# Fitting a minibinder to the helical face of an SRPBCC protein

This site on an SRPBCC family protein from Hymenobacter poses a mixed chemical problem: its exposed helices are rich in leucine, valine and aromatic residues, but interspersed with arginines. A binder must cover the oily surface while accommodating those positive charges.

Target sequence: MVYTNLVTALASFLRVVPIPLQQIFQAGRGIPAITGTSVVTPWNAVGQSRRVFFASGDSAREEITHYQEGRYFAYRVSEFTLGAKYVAKYAVGEWWRSEQAGQTTVRWRYTFVPKNVLVRPFLALFIRYRWLPYMRAAMARVQQAAAQQLPPANAPTR

Starting binder, 64 residues: MNLFLGEGLSPDQFSDEEIKVIVEFVKKITGLEDREFTKEEAFDKMVEIFLKEGPESFFRFFNN

Modelled complex:
């Protein structure tokens, strides 16, 4: 579970193109900025994968494992070259979108699978002091970008 | 692992074996091999090291 307030209206994962990853995933908390991905085609179906590239020269693989357009998607993060490779086997990201009373709520959860029991305390510190604040900053940028270009919150879901 | 952050991190969230690993890490990084650390002292020192140096000292510990 992620320490991020996800009740704000946002639908960025419903828009294939409108929010560049570089605008959202800037450098912070010792995590380098995202500079691009390995594919330009939509990443919106189970089994589709891509590499995400960082300004440091690091990368990771992201594969969609579940996809319900406009509602939910999940992806597995693996083959990362960042320091997380020493403490995690892989990670799972999950996004939910729901609408209530004309308000859209987006939730993002990120789960690390530890390499073993010995690394669990250190993974906890990394999540608490690096990863969660990084996610919170990214979500704030998603919310800001969405407020500039999204349809009204009470629009029908797609 | 994901974290539940209603109250933040506490040494009580970790098993005795995990605490033992924390103590070994802290002793190795600080050089205080003879000092007996309580669970709370070891955890607090580990957090201090992480905040000062980031995760790199942890990576070195697990690669040795």
């Amino acid at each position: 579970m992620v320490y991020t307030n996800l009740v704000t209206a946002l639908a960025s994962f419903l828009r294939v193109v409108p929010i560049p990853l570089q605008q959202i995933f800037q450098a912070g908390r010792g995590i380098p900025a995202i500079t691009g991905t390995s594919v330009v085609t939509p990443w919106n179906a189970v089994g589709q994968s891509r590499r995400v590239f960082f300004a440091s020269g690091d990368s990771a693989r992201e594969e969609i494992t579940h996809y319900q357009e406009g509602r939910y998607f999940a992806y597995r993060v693996s083959e990362f070259t960042l320091g997380a490779k020493y403490v995690a086997k892989y990670a799972v990201g999950e996004w939910w979108r729901s609408e209530q009373a004309g308000q859209t709520t987006v939730r993002w959860r990120y789960t690390f699978v530890p390499k073993n029991v010995l690394v669990r305390p250190f993974l906890a510190l990394f999540i608490r002091y690096r990863w969660l604040p990084y996610m919170r900053a990214a979500m704030a940028r998603v919310q800001q970008a969405a407020a500039q270009q999204l349809p009204p919150a009470n629009a029908p879901t797609r | 692992m994901n974290l539940f952050l209603g109250e933040g991190l506490s040494p009580d969230q970790f098993s005795d074996e995990e605490i033992k690993v924390i103590v070994e890490f802290v002793k190795k990084i600080t050089g205080l091999e003879d000092r007996e650390f309580t669970k709370e002292e070891a955890f607090d020192k580990m957090v201090e090291i992480f905040l000062k140096e980031g995760p790199e000292s942890f990576f070195r510990f697990f690669n040795n």

Every structure and change in binding described here is computed, and none has been confirmed by experiment. Each variant is built on the best design so far, the reference, and compared with it.

At the outset, the binder's first two helices meet the target from Leu118 to Arg130, and its third helix extends the interface to target Tyr86 and Val87.

## 1. Positions 62 and 63

With lysine in place of Phe62 and glutamine in place of Asn63, predicted binding holds steady. Phe62 lies against target Leu118, Val119 and Phe122, and Asn63 against target Tyr86, while neither replacement keeps a stable contact. The binder shifts, and its Leu3 forms a backbone hydrogen bond with target Thr4, which may offset the loss. The starting design remains the reference.

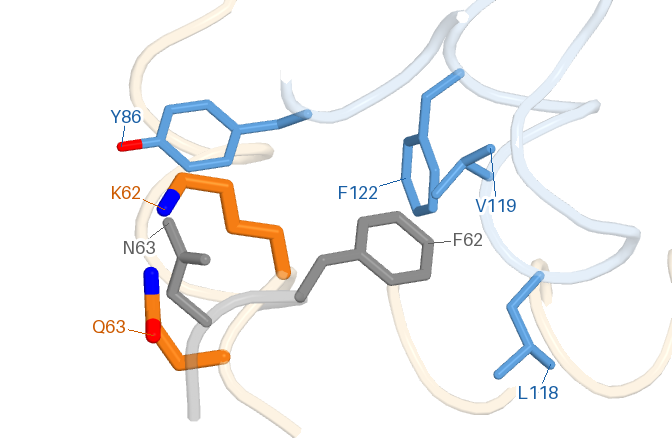
Lys62 and Gln63 near target Tyr86, Leu118, Val119 and Phe122, with old side chains gray, new ones orange and target residues blue. In every panel, a dashed line is a polar contact in that particular model; some don't hold up in repeat predictions, and the text doesn't count them.

## 2. Positions 46 and 62

Between the reference and a variant with tryptophan in place of Met46 and methionine in place of Phe62, the prediction strongly favors the reference. Trp46, in the second helix, touches the same target residues as methionine: Pro121, Phe122 and Leu125. Met62 loses target Leu118. Since the previous variant tolerates losing Phe62, I suspect the bulky indole, though neither substitution is tested alone.

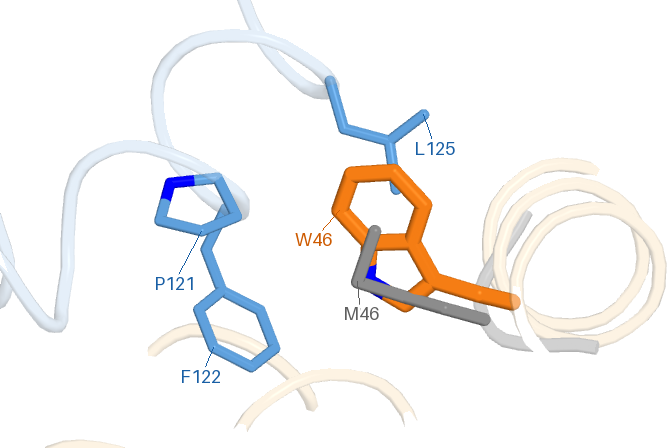
Tryptophan in place of Met46, with target Pro121, Phe122 and Leu125.

## 3. Positions 47 and 50

Alanine in place of Val47 and leucine in place of Phe50 likely make a poorer binder. Phe50, in the second helix, spans target Leu125, Phe126, Tyr129 and Arg130. Leucine packs against only Leu125, though it adds a backbone hydrogen bond to Arg130. Ala47 loses Leu125, and the binder shifts. The smaller side chains probably leave this hydrophobic patch underfilled.

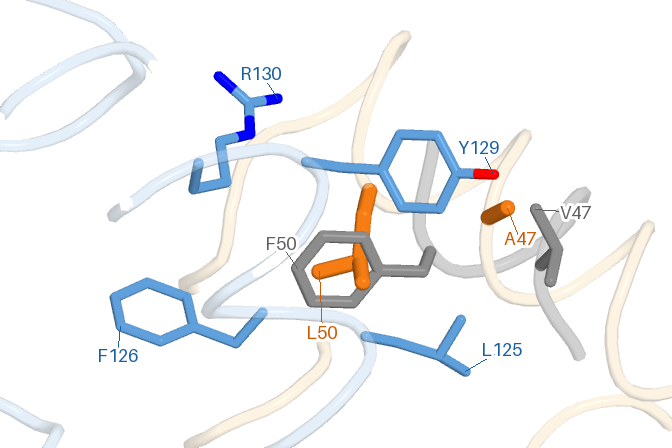
Ala47 and Leu50, with target Leu125, Phe126, Tyr129 and Arg130.

## 4. Positions 3 and 18

For phenylalanine in place of Leu3 and arginine in place of Glu18, predicted binding is far lower. Glu18, in the first helix, forms a salt bridge with target Arg120. Arginine gains a hydrogen bond to the backbone of target Val117, but puts positive charge beside Arg120, and repulsion is a plausible cost. Phe3 also gives up leucine's contact with target Ala124.

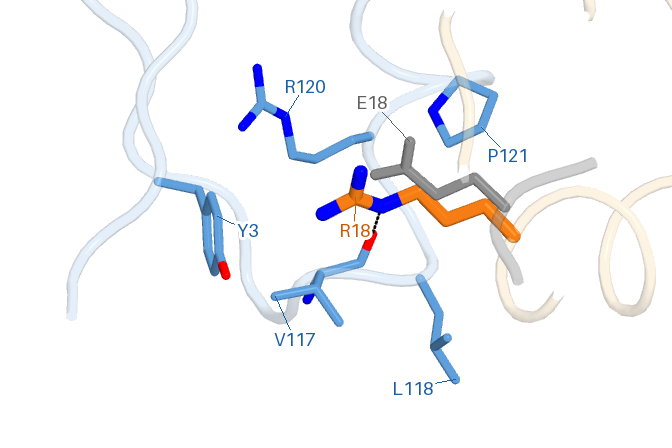
Arginine in place of Glu18, with target Val117, Leu118, Arg120 and Pro121.

## 5. Positions 1, 2 and 47

Set against a variant with tyrosine in place of Met1, serine in place of Asn2 and leucine in place of Val47, the reference is the better predicted binder. The first residue leaves target Arg120 for Gln143, and position 2 stays unengaged. Leu47, although larger than valine, keeps target Tyr129 but loses Leu125. Either lost contact could contribute.

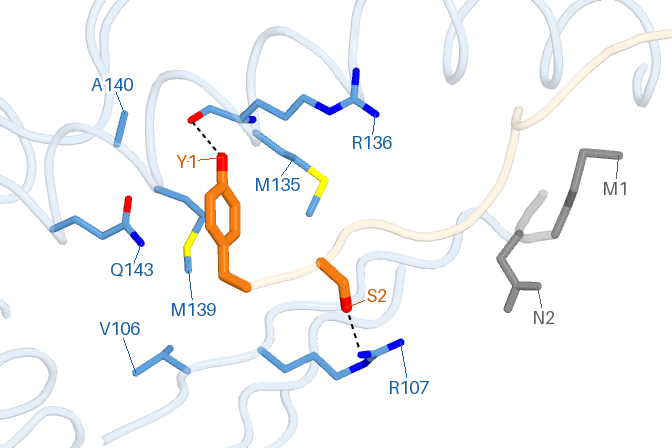
Tyr1 and Ser2 near target Arg107, Met139 and Gln143, with the old binder laid onto the new pose.

## 6. Positions 2 and 18

Isoleucine in place of Asn2 and tyrosine in place of Glu18 likely give a much poorer binder. No reliable pose emerges, so there are no new contacts to read. Asn2 has no stable contact to lose, whereas Glu18 pairs with target Arg120. A large ring may fit badly there.

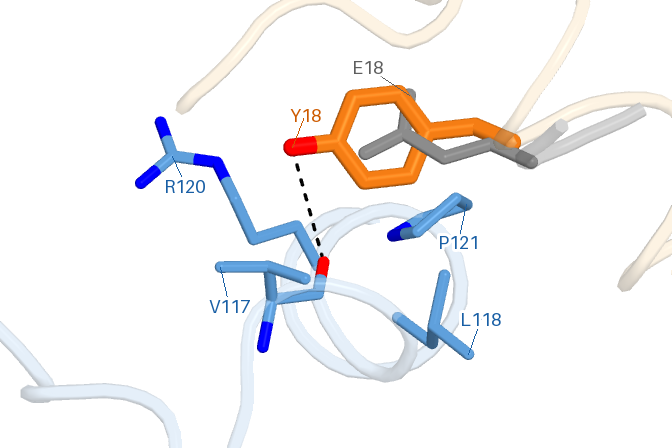
Tyrosine in place of Glu18, with target Val117, Leu118, Arg120 and Pro121.

## 7. Positions 14 and 50

With leucine in place of Phe14 and glutamate in place of Phe50, predicted binding falls sharply. Phe14, in a loop, covers target Pro121 and Ala124, while leucine only grazes Pro121. Glu50 makes a salt bridge and a backbone hydrogen bond with target Arg130, but abandons Leu125, Phe126 and Tyr129, and the binder moves. The ion pair apparently cannot repay the packing lost with both rings.

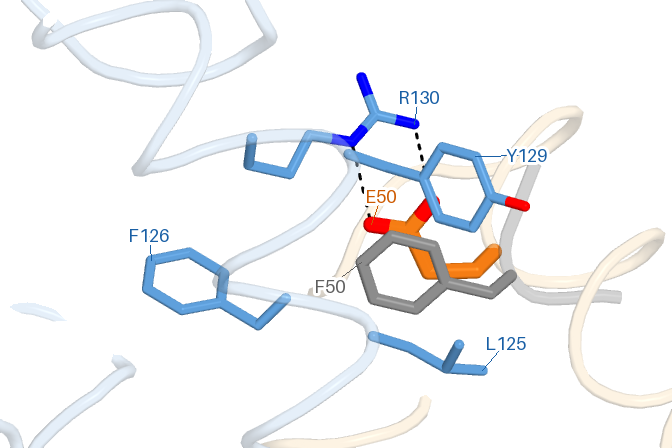
Glutamate in place of Phe50, with target Leu125, Phe126, Tyr129 and Arg130.

## 8. Positions 59 and 63

Of the reference and a variant with histidine in place of Phe59 and aspartate in place of Asn63, the variant is predicted to bind better. Phe59, in the third helix, touches target Gly83, Tyr86 and Val87. Histidine keeps only Tyr86, but hydrogen bonds to it. Asp63 has no stable contact, and as the binder shifts, its Phe61 reaches target Phe122. Either substitution could drive the gain, and both enter the new reference.

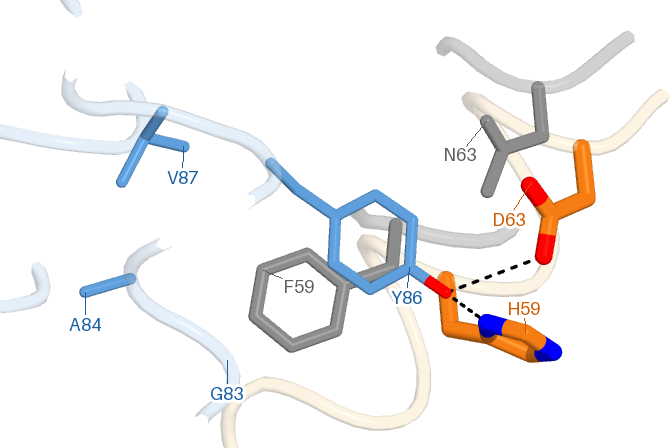
His59 and Asp63, with target Gly83, Ala84, Tyr86 and Val87.

## 9. Positions 18 and 59

Glutamine in place of Glu18 and phenylalanine in place of His59 likely make a better binder. Gln18 gives up the salt bridge with target Arg120, keeps Pro121 and donates a hydrogen bond to the backbone of Val117. Arginine reaches that backbone too, but the amide does so without a like charge. The restored Phe59 trades histidine's hydrogen bond for packing across target Gly83, Ala84, Tyr86 and Val87. The credit cannot be divided, and both are carried forward with Asp63.

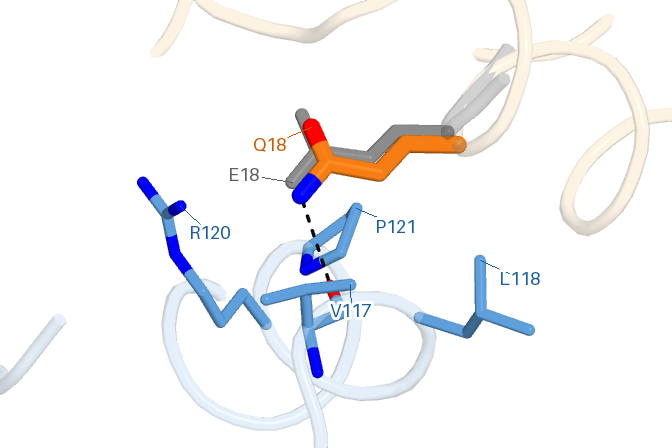
Glutamine in place of Glu18, with target Val117, Leu118, Arg120 and Pro121.

## 10. Positions 18 and 50

For phenylalanine in place of Gln18 and glutamate in place of Phe50, predicted binding is much lower. The model finds no convincing placement. Phe18 cannot supply the side-chain hydrogen bond to target Val117, and Glu50 again puts charge where a ring covers target Leu125 and Phe126. Both echo earlier losses, so either may be responsible.

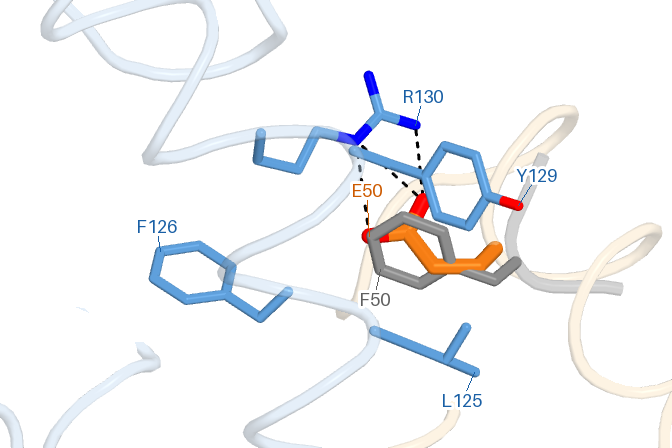
Glutamate in place of Phe50, with target Leu125, Phe126, Tyr129 and Arg130.

## 11. Positions 2, 46 and 47

Comparing the reference with a variant carrying glutamate in place of Asn2, phenylalanine in place of Met46 and tyrosine in place of Val47, the prediction favors the variant. In the reference, Met46 touches target Phe122 and Leu125, and Phe46 adds Pro121, perhaps filling the space without tryptophan's excess bulk. Position 47 trades target Leu125 for Tyr129, bringing two aromatic side chains together. Glu2 only brushes target Arg107 and Arg109, though its charge suits them. All three join the reference, their separate contributions unknown.

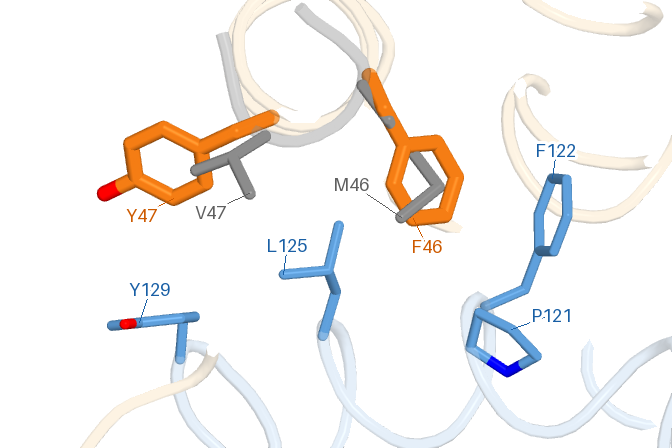
Phe46 and Tyr47, with target Pro121, Phe122, Leu125 and Tyr129.

## 12. Positions 7 and 63

Glycine in place of Glu7 and asparagine in place of Asp63 likely give a poorer binder. Position 7, in a loop, keeps its backbone hydrogen bond to target Arg128. Asp63 by now touches target Tyr86, as does asparagine. Farther off, binder Phe50 loses its hydrogen bond to target Arg130, but the substituted residues' own contacts do not explain the decline.

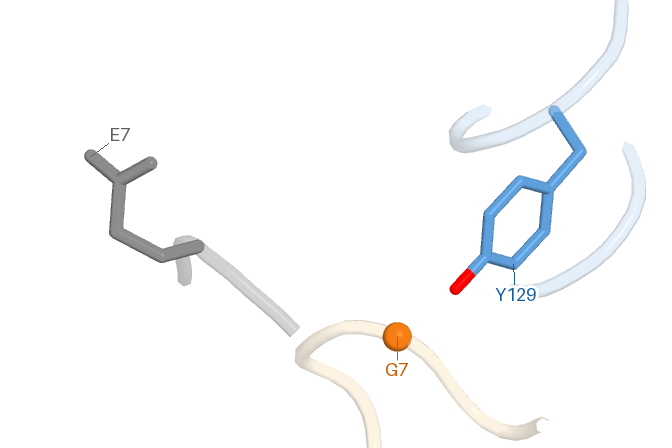
Glycine in place of Glu7 near target Tyr129, with the old binder laid onto the new pose.

## 13. Positions 7, 35 and 63

With glycine in place of Glu7, lysine in place of Arg35 and asparagine in place of Asp63, predicted binding is essentially unchanged, and the reference stays. Contacts with target Arg128 and Tyr86 persist. Only Lys35 distinguishes this variant from the previous one, and it has no stable target contact, so I would read that earlier decline cautiously.

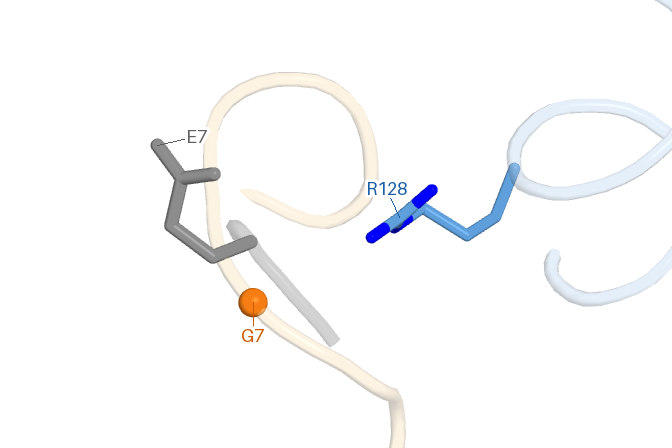
Glycine in place of Glu7, with target Arg128.

## 14. Positions 35 and 44

Between the reference and a variant with lysine in place of Arg35 and glutamate in place of Asp44, neither is predicted to bind better. Both substitutions conserve charge, and neither position engages the target before or after, which probably explains the indifference. The reference is kept.

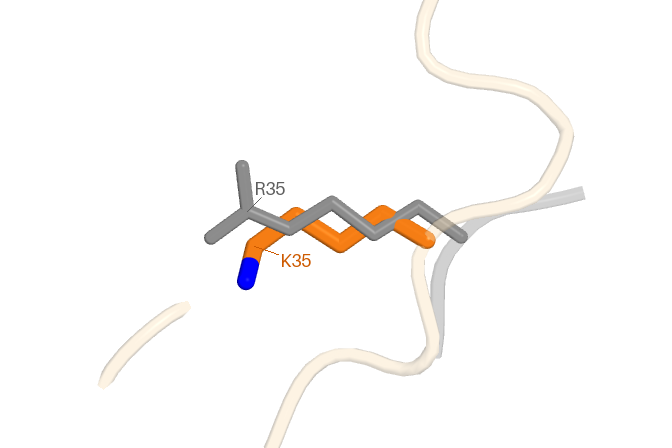
Lysine in place of Arg35, with no target residue close enough to draw.

## 15. Positions 7, 22 and 50

Aspartate in place of Glu7, leucine in place of Ile22 and aspartate in place of Phe50 likely make a far poorer binder. The pose is too uncertain to interpret. In the reference, Glu7 bonds to target Arg128 through its backbone and Ile22 rests on target Pro121. Those two substitutions are conservative, so the likelier cause is a carboxylate replacing Phe50 against the target's hydrophobic helix.

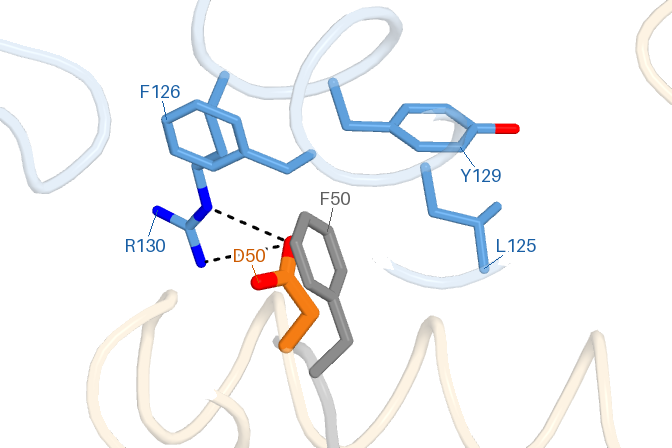
Aspartate in place of Phe50, with target Leu125, Phe126, Tyr129 and Arg130.

## 16. Positions 56, 59 and 60

For isoleucine in place of Glu56, tyrosine in place of Phe59 and valine in place of Arg60, predicted binding drops steeply. Again there is no dependable pose. In the reference, Glu56 hydrogen bonds to the backbone of target Gly83, despite lying near the like charge of target Asp58, and Arg60 hydrogen bonds to target Tyr86. Aliphatic side chains can make neither bond. Phe59 is now enclosed by target residues including Val87, Phe122, Leu123 and Phe126, where an added hydroxyl may not fit.

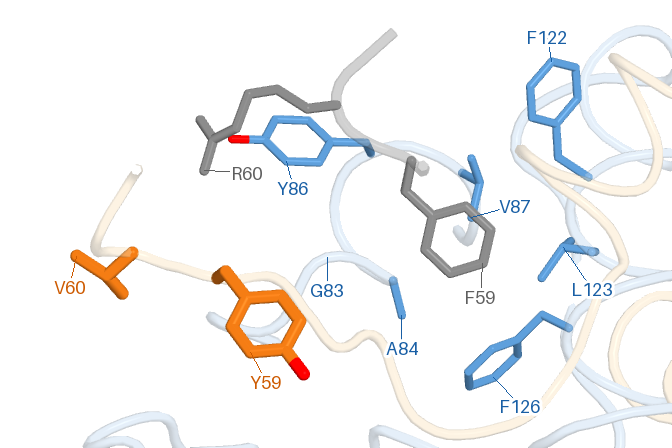
Tyr59 and Val60 laid onto the earlier design's pose, with target Tyr86, Val87, Phe122, Leu123 and Phe126.

## What the target asks of a binder

The best design is variant 11, which carries Glu2, Gln18, Phe46, Tyr47 and Asp63. Its modelled interface is confident, and it is predicted to bind far better than the starting design.

Final binder: MELFLGEGLSPDQFSDEQIKVIVEFVKKITGLEDREFTKEEAFDKFYEIFLKEGPESFFRFFDN

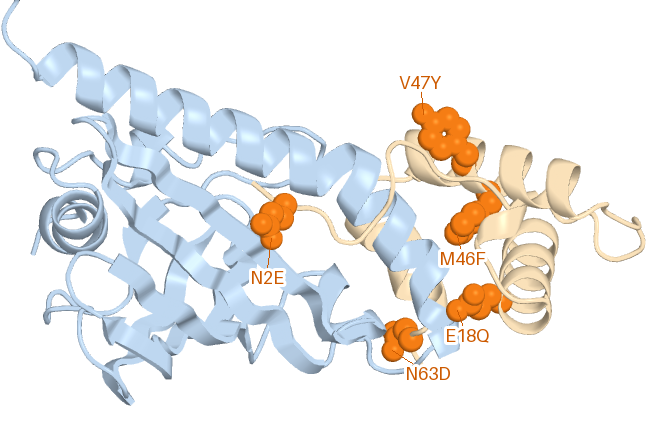
The final complex, with the target pale blue, the binder pale orange and side chains that differ from the start as orange spheres.

Substitutions always come in groups here, so preferences at single positions are inferences. The predictions favor an aromatic core over target Pro121, Phe122, Leu125, Phe126 and Tyr129, supplied by binder Phe14, Phe46, Tyr47 and Phe50. Phenylalanine at 50 has the most consistent support, since every variant replacing it is predicted to bind worse. Binder Phe59 extends the core toward target Tyr86 and Val87, although histidine is also accommodated there.

Around that core, the predictions favor polar side chains with hydrogen-bonding partners: binder Gln18 for the backbone of target Val117, and probably Glu56 and Arg60 for target Gly83 and Tyr86. Binder positions 35, 44 and 62 look more forgiving. They disfavor arginine or an aromatic ring at 18, tryptophan at 46, and an acid at 50, even with target Arg130 within reach.